The binder covers a stretch of β-sheet on the target, where valine, leucine and phenylalanine side chains lie beside polar ones and acidic loops line the edge. That target is a homolog of the TATA-binding transcription initiation factor from Halobacterium salinarum NRC-34001.

Target sequence: MEDPKDTITIENVVASTAIEQELDLSRVAMDLEGADYDPEQFPGLVYRLDEPSVVALLFGSGKLVITGGKHPVDAEHAVDTIDSRLEDLGLLDGYGDRAK

Starting minibinder, 83 residues: LKFRRAQGLYLLRDPEEPENILVVLPRVVKDKNGRIRYVLNLIFITEDGVYSYTIIVDEYRLLIDDDFIRRLMEEKYREFLAQ

Predicted structure:
Amino acid sequence: MEDPKDTITIENVVASTAIEQELDLSRVAMDLEGADYDPEQFPGLVYRLDEPSVVALLFGSGKLVITGGKHPVDAEHAVDTIDSRLEDLGLLDGYGDRAK
Amino acid sequence: LKFRRAQGLYLLRDPEEPENILVVLPRVVKDKNGRIRYVLNLIFITEDGVYSYTIIVDEYRLLIDDDFIRRLMEEKYREFLAQ
């Protein structure tokens, strides 16, 4: 028997945003440690982060879906981390190509 | 419908609707009271947007039961299409 208080919902933050460029997911998968990309099975690249513990889905369009966070800041942190890692690896088109 | 398990995720694709992708992420989490909960995070990725919700299950075994998860994903996808 389910008590209303025993049905407390677990918060799961899902965020959708976009990097302002297309991504070469094969190249991202080669350079980004821990990334998994198999376009025969799934059109997106799966990237798991440990701190915070979230899973990011990256698409060739630049679309980014982040899930598994407890708070909105977890998603914001994940986006910042992913953006930094892609930039550091030279997988973004640089300053002029990331027009605001 | 094409069902696959990859990298800790469950994936469902519809060859007739290639823009529609259903992803399930099984998780073990702690709620506000420190109680362990077993959850399935369902994420519909569509041309119109990304939609998500969480299902709490009673047992850890259901997080790794491929048949249970496949049937759940197919049911939820068909419900999504019927709307």

All structures and binding effects here are predicted by computation, not measured in a laboratory. Each candidate is built on and compared with the working design, the best so far, and only helpful candidates are carried forward.

What happens with Gln7→Arg in a binder loop and Arg13→Leu on its second strand? The pair is predicted to be harmless. Gln7 rests against target Asp36, while Arg7 also reaches target Gly34 and Val46 and makes a backbone hydrogen bond to target Arg48. Leu13 meets target Pro43, whereas Arg13 only grazes that loop. The added contacts bring no net gain.

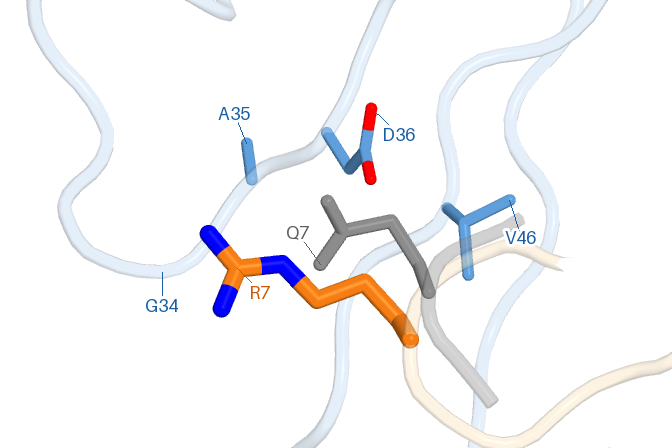
Gln7→Arg is shown with the old side chain gray, the new one orange, and target Gly34, Asp36 and Val46 blue. These views use one predicted model apiece and draw its polar contacts as dashes; the discussion ignores those that don't recur across predictions.

How about Arg4→Ile on the first strand with Asn41→Met on the fourth? This candidate is predicted to be harmful. The original polar side chains lie against target Gln41 and Asn12, respectively, and with hydrophobic replacements the binder cannot be placed reliably. Those neighbors may prefer polar company, but neither replacement can be singled out.

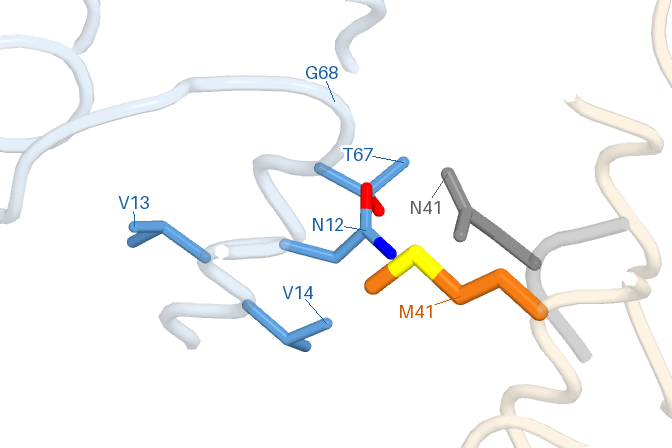
Asn41→Met appears beside target Asn12, Val14 and Thr67.

What does Leu25→Tyr do on the third strand? It is predicted to be harmless. Tyrosine keeps leucine's contact with target Val55, adds target Gly68 and hydrogen-bonds to target Arg48. There seems to be room for a ring, but no reward.

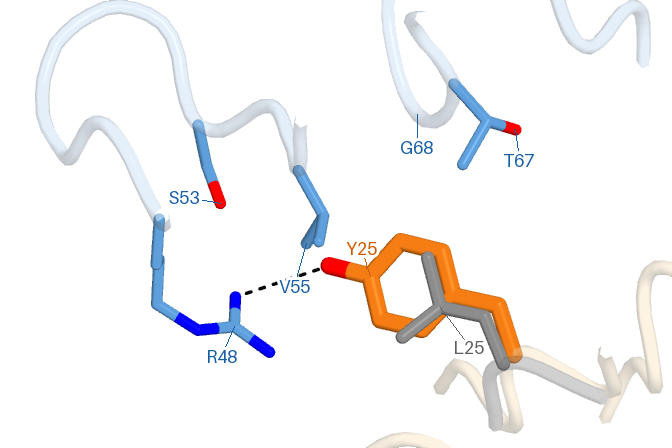
Leu25→Tyr is drawn among target Arg48, Val55 and Gly68.

Suppose Gln7→Gly comes with Asn41→Ile? Together they are predicted to be harmless. Glycine gives up target Asp36 but hydrogen-bonds through its backbone to target Arg48, and isoleucine still touches target Asn12. Binder position 41 can therefore accept a hydrophobic side chain in this setting.

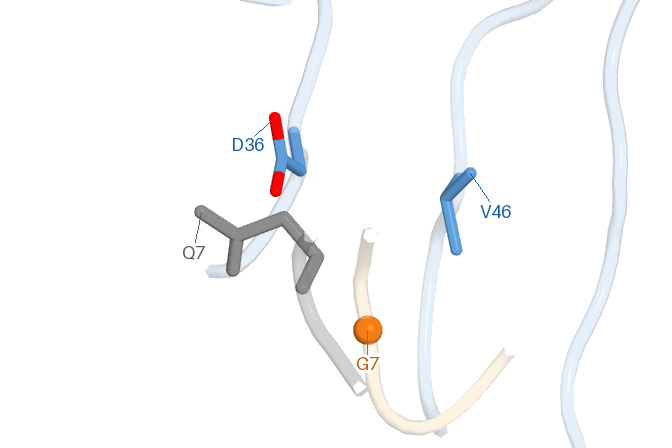
Gln7→Gly is seen near target Asp36 and Val46.

And Gln7→Asp with Ile45→Trp, on the fourth strand? The combination is predicted to be very harmful. The old residues touch target Asp36 and Phe59, respectively, but the candidate has no dependable bound arrangement. Charge repulsion or crowding by tryptophan could be responsible, though neither is isolated.

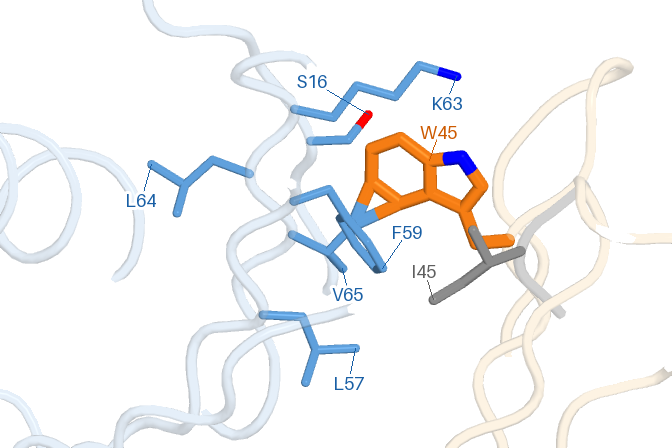
Ile45→Trp is shown with target Leu57, Phe59 and Val65.

What follows from Leu9→Gln on the second strand and Asp31→Ala in a loop? These replacements are predicted to be harmful. Leu9 sits against target Val46, while Asp31 merely brushes target Ile10. Afterward, the binder's placement is uncertain. Putting a polar amide against valine is a plausible cause, but the loop replacement may contribute.

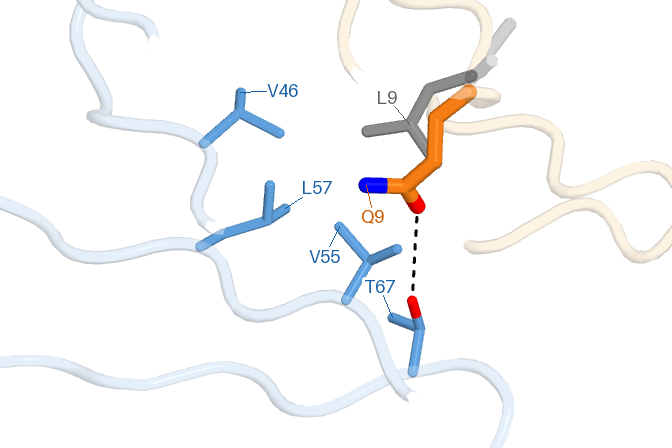
Leu9→Gln appears with target Val46, Val55 and Leu57.

Does Arg13→Lys matter? It is predicted to be harmless. Arginine only skims target Glu40 and Gln41, and lysine finds no lasting partner, so there is apparently little to lose.

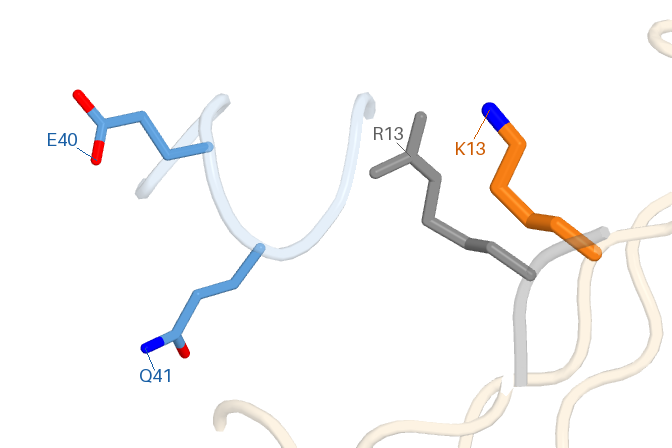
Arg13→Lys is drawn beside target Glu40 and Gln41.

What of Gln7→Glu? This too is predicted to be harmless. Glutamate stays against target Asp36, bringing like charges together, but gains a backbone hydrogen bond to target Arg48. Binder Arg13 also settles against target Phe42 and Pro43. These gains may offset the repulsion.

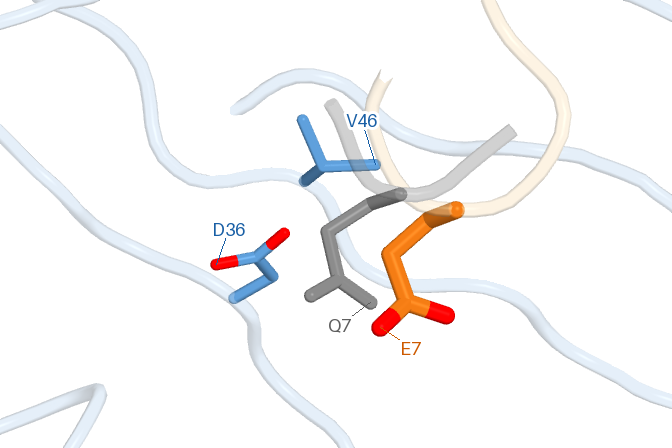
Gln7→Glu is shown near target Asp36 and Val46.

How do Leu25→Asp and Asn41→Ser fare, on neighboring strands? They are predicted to be very helpful, and both enter the working design. In place of leucine's contact with target Val55, Asp25 hydrogen-bonds to target Asn12, Thr67 and the backbone of Gly68. Ser41 keeps asparagine's contact with target Asn12 and adds a hydrogen bond.

The binder also shifts, bringing its Ala6, Leu9 and Val23 against target Val46, Thr67 and Leu57, respectively, while its Val29 leaves target Ile10. Short polar side chains probably suit this polar patch and let the hydrophobic ones settle, though the credit belongs to the pair.

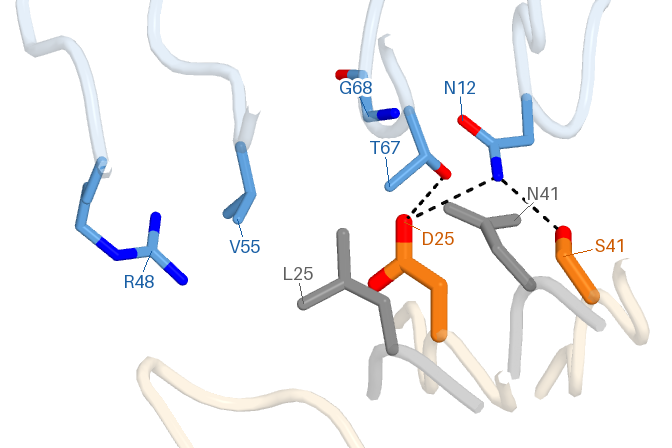
Leu25→Asp and Asn41→Ser appear with target Asn12, Thr67 and Gly68.

In this new arrangement, what does Gln7→Gly do alone? The replacement is predicted to be harmless. Gln7 now lies against target Asp36, Val46 and Arg48, with a backbone hydrogen bond to the last, whereas glycine makes only glancing contact. The glutamine's contacts appear dispensable.

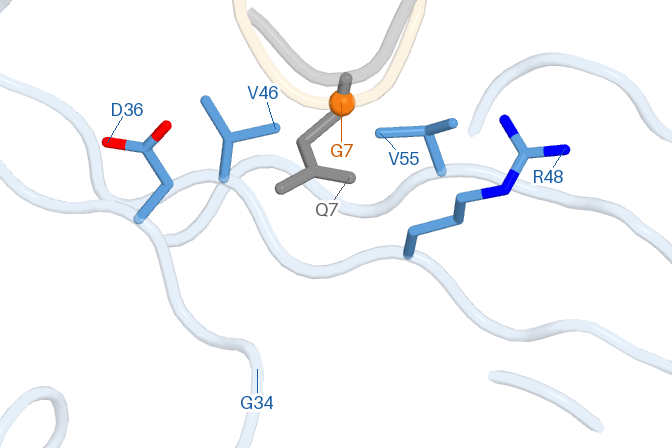
Gln7→Gly is drawn with target Asp36, Val46 and Arg48.

What about Arg27→Leu on the third strand? It is predicted to be helpful and joins the working design. Leucine retains arginine's contact with target Gly68 and adds target Asn12, although binder Asp25 loses its hydrogen bond to that residue. The nearby binder loop rearranges its contacts, with Val29 meeting target Thr9. A compact, uncharged side chain may fit this spot more snugly.

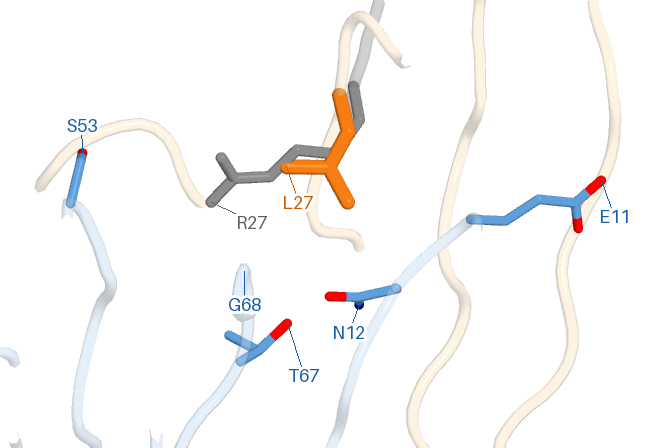
Arg27→Leu is seen beside target Asn12, Thr67 and Gly68.

Suppose Ala6→Leu on the first strand accompanies Lys32→Ser in a loop? The candidate is predicted to be harmful. Leu6 keeps alanine's contact with target Val46 and adds target Asp36, while binder Arg4 moves its salt bridge from target Asp36 to Asp38. Ser32 scarcely reaches target Asp6, where lysine rests. Either disturbance could explain the loss.

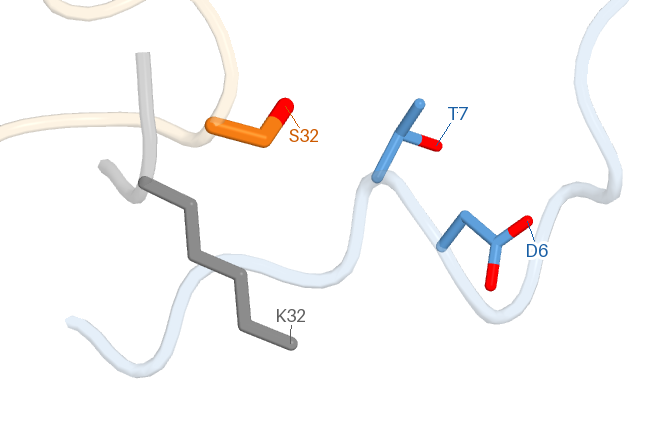
Lys32→Ser is shown near target Asp6 and Thr7, with the old binder laid onto the new pose.

What does Val29→Pro do in that same loop? It is predicted to be helpful and is kept. Both residues touch target Thr9 and Glu11, so the contacts do not explain the gain. Proline restricts the backbone and may steady the loop.

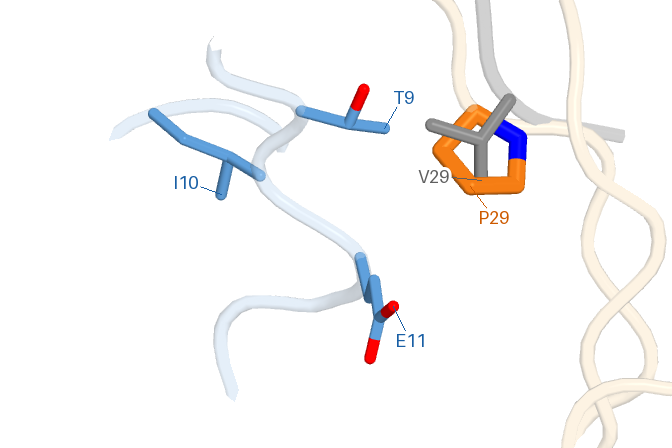
Val29→Pro appears beside target Thr9, Ile10 and Glu11.

And Arg37→Lys, farther along the loop? This replacement is predicted to be harmless. Lysine preserves both the contact with target Thr9 and the salt bridge to target Glu11, suggesting that either positive side chain serves.

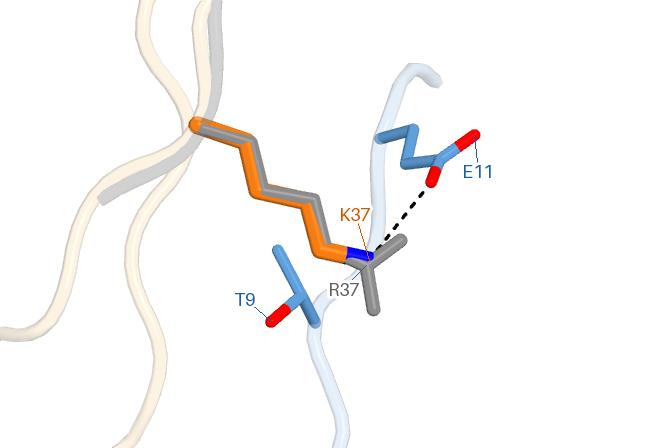
Arg37→Lys is drawn with target Thr9 and Glu11.

How does Gln7→His with Pro29→Ile turn out? The pair is predicted to be very harmful. Histidine hydrogen-bonds to the backbone of target Gly34 but loses glutamine's contact with target Asp36 and its backbone hydrogen bond to target Arg48. Ile29 keeps target Glu11 but leaves Thr9, and binder Lys32 loses its backbone hydrogen bond with target Asp6. Since binder position 7 tolerates several residues, removing proline is the likelier cause, though histidine is not cleared.

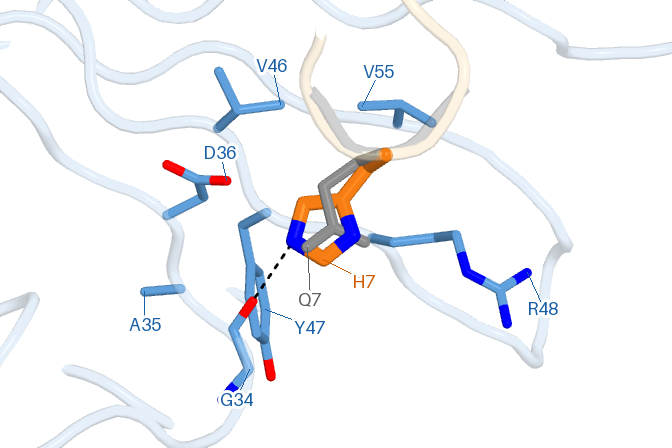
Gln7→His is shown among target Gly34, Asp36, Val46 and Arg48.

What happens with Arg4→Leu? It is predicted to be very harmful. Arginine forms a salt bridge with target Asp36 and touches target Gln41. Leucine trades these for target Phe42, and binder Leu9 loses target Leu57. The charge pairing may anchor this edge of the interface.

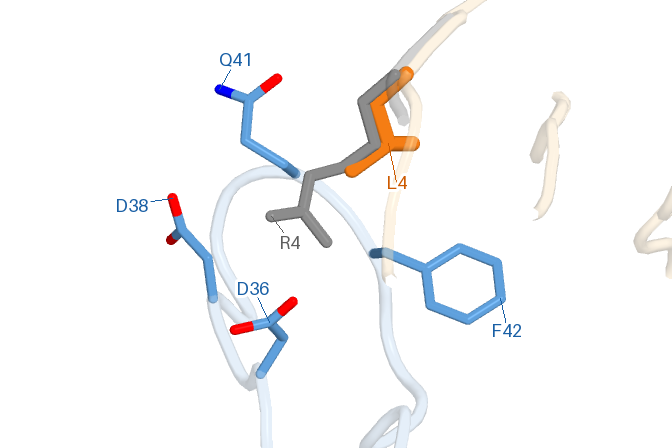
Arg4→Leu appears with target Asp36, Gln41 and Phe42.

The best design overall carries Leu25→Asp, Arg27→Leu, Val29→Pro and Asn41→Ser. It is predicted to be far better than the start, with a confidently modelled interface.

Final sequence: LKFRRAQGLYLLRDPEEPENILVVDPLVPKDKNGRIRYVLSLIFITEDGVYSYTIIVDEYRLLIDDDFIRRLMEEKYREFLAQ

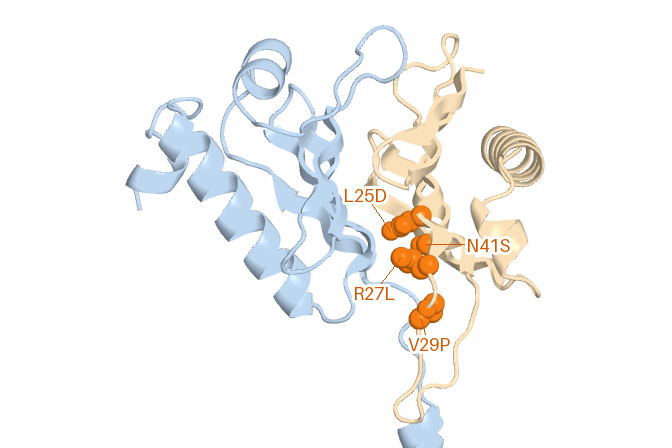
The whole final complex shows the target in pale blue, the binder in pale orange, and side chains that differ from the start as orange spheres.

What, then, does this target want? The predictions favor hydrophobic binder residues, such as Leu9, Leu11, Ile21, Val23, Ile43 and Ile45, over the target's valines, leucine and phenylalanines. Around target Asn12, Thr67 and Gly68, they favor short hydrogen-bonding side chains together at binder positions 25 and 41, with leucine at 27. At the edges, they favor proline at binder position 29 and arginine at 4, facing target Asp36, while either arginine or lysine at 37 pairs with target Glu11.

Binder positions 7 and 13 accept several residues without predicted gain. The predictions argue against a hydrophobic replacement for binder Arg4 and, less certainly because the replacements come in pairs, against a polar residue at 9, added bulk at 6 or 45, and a short side chain at 32.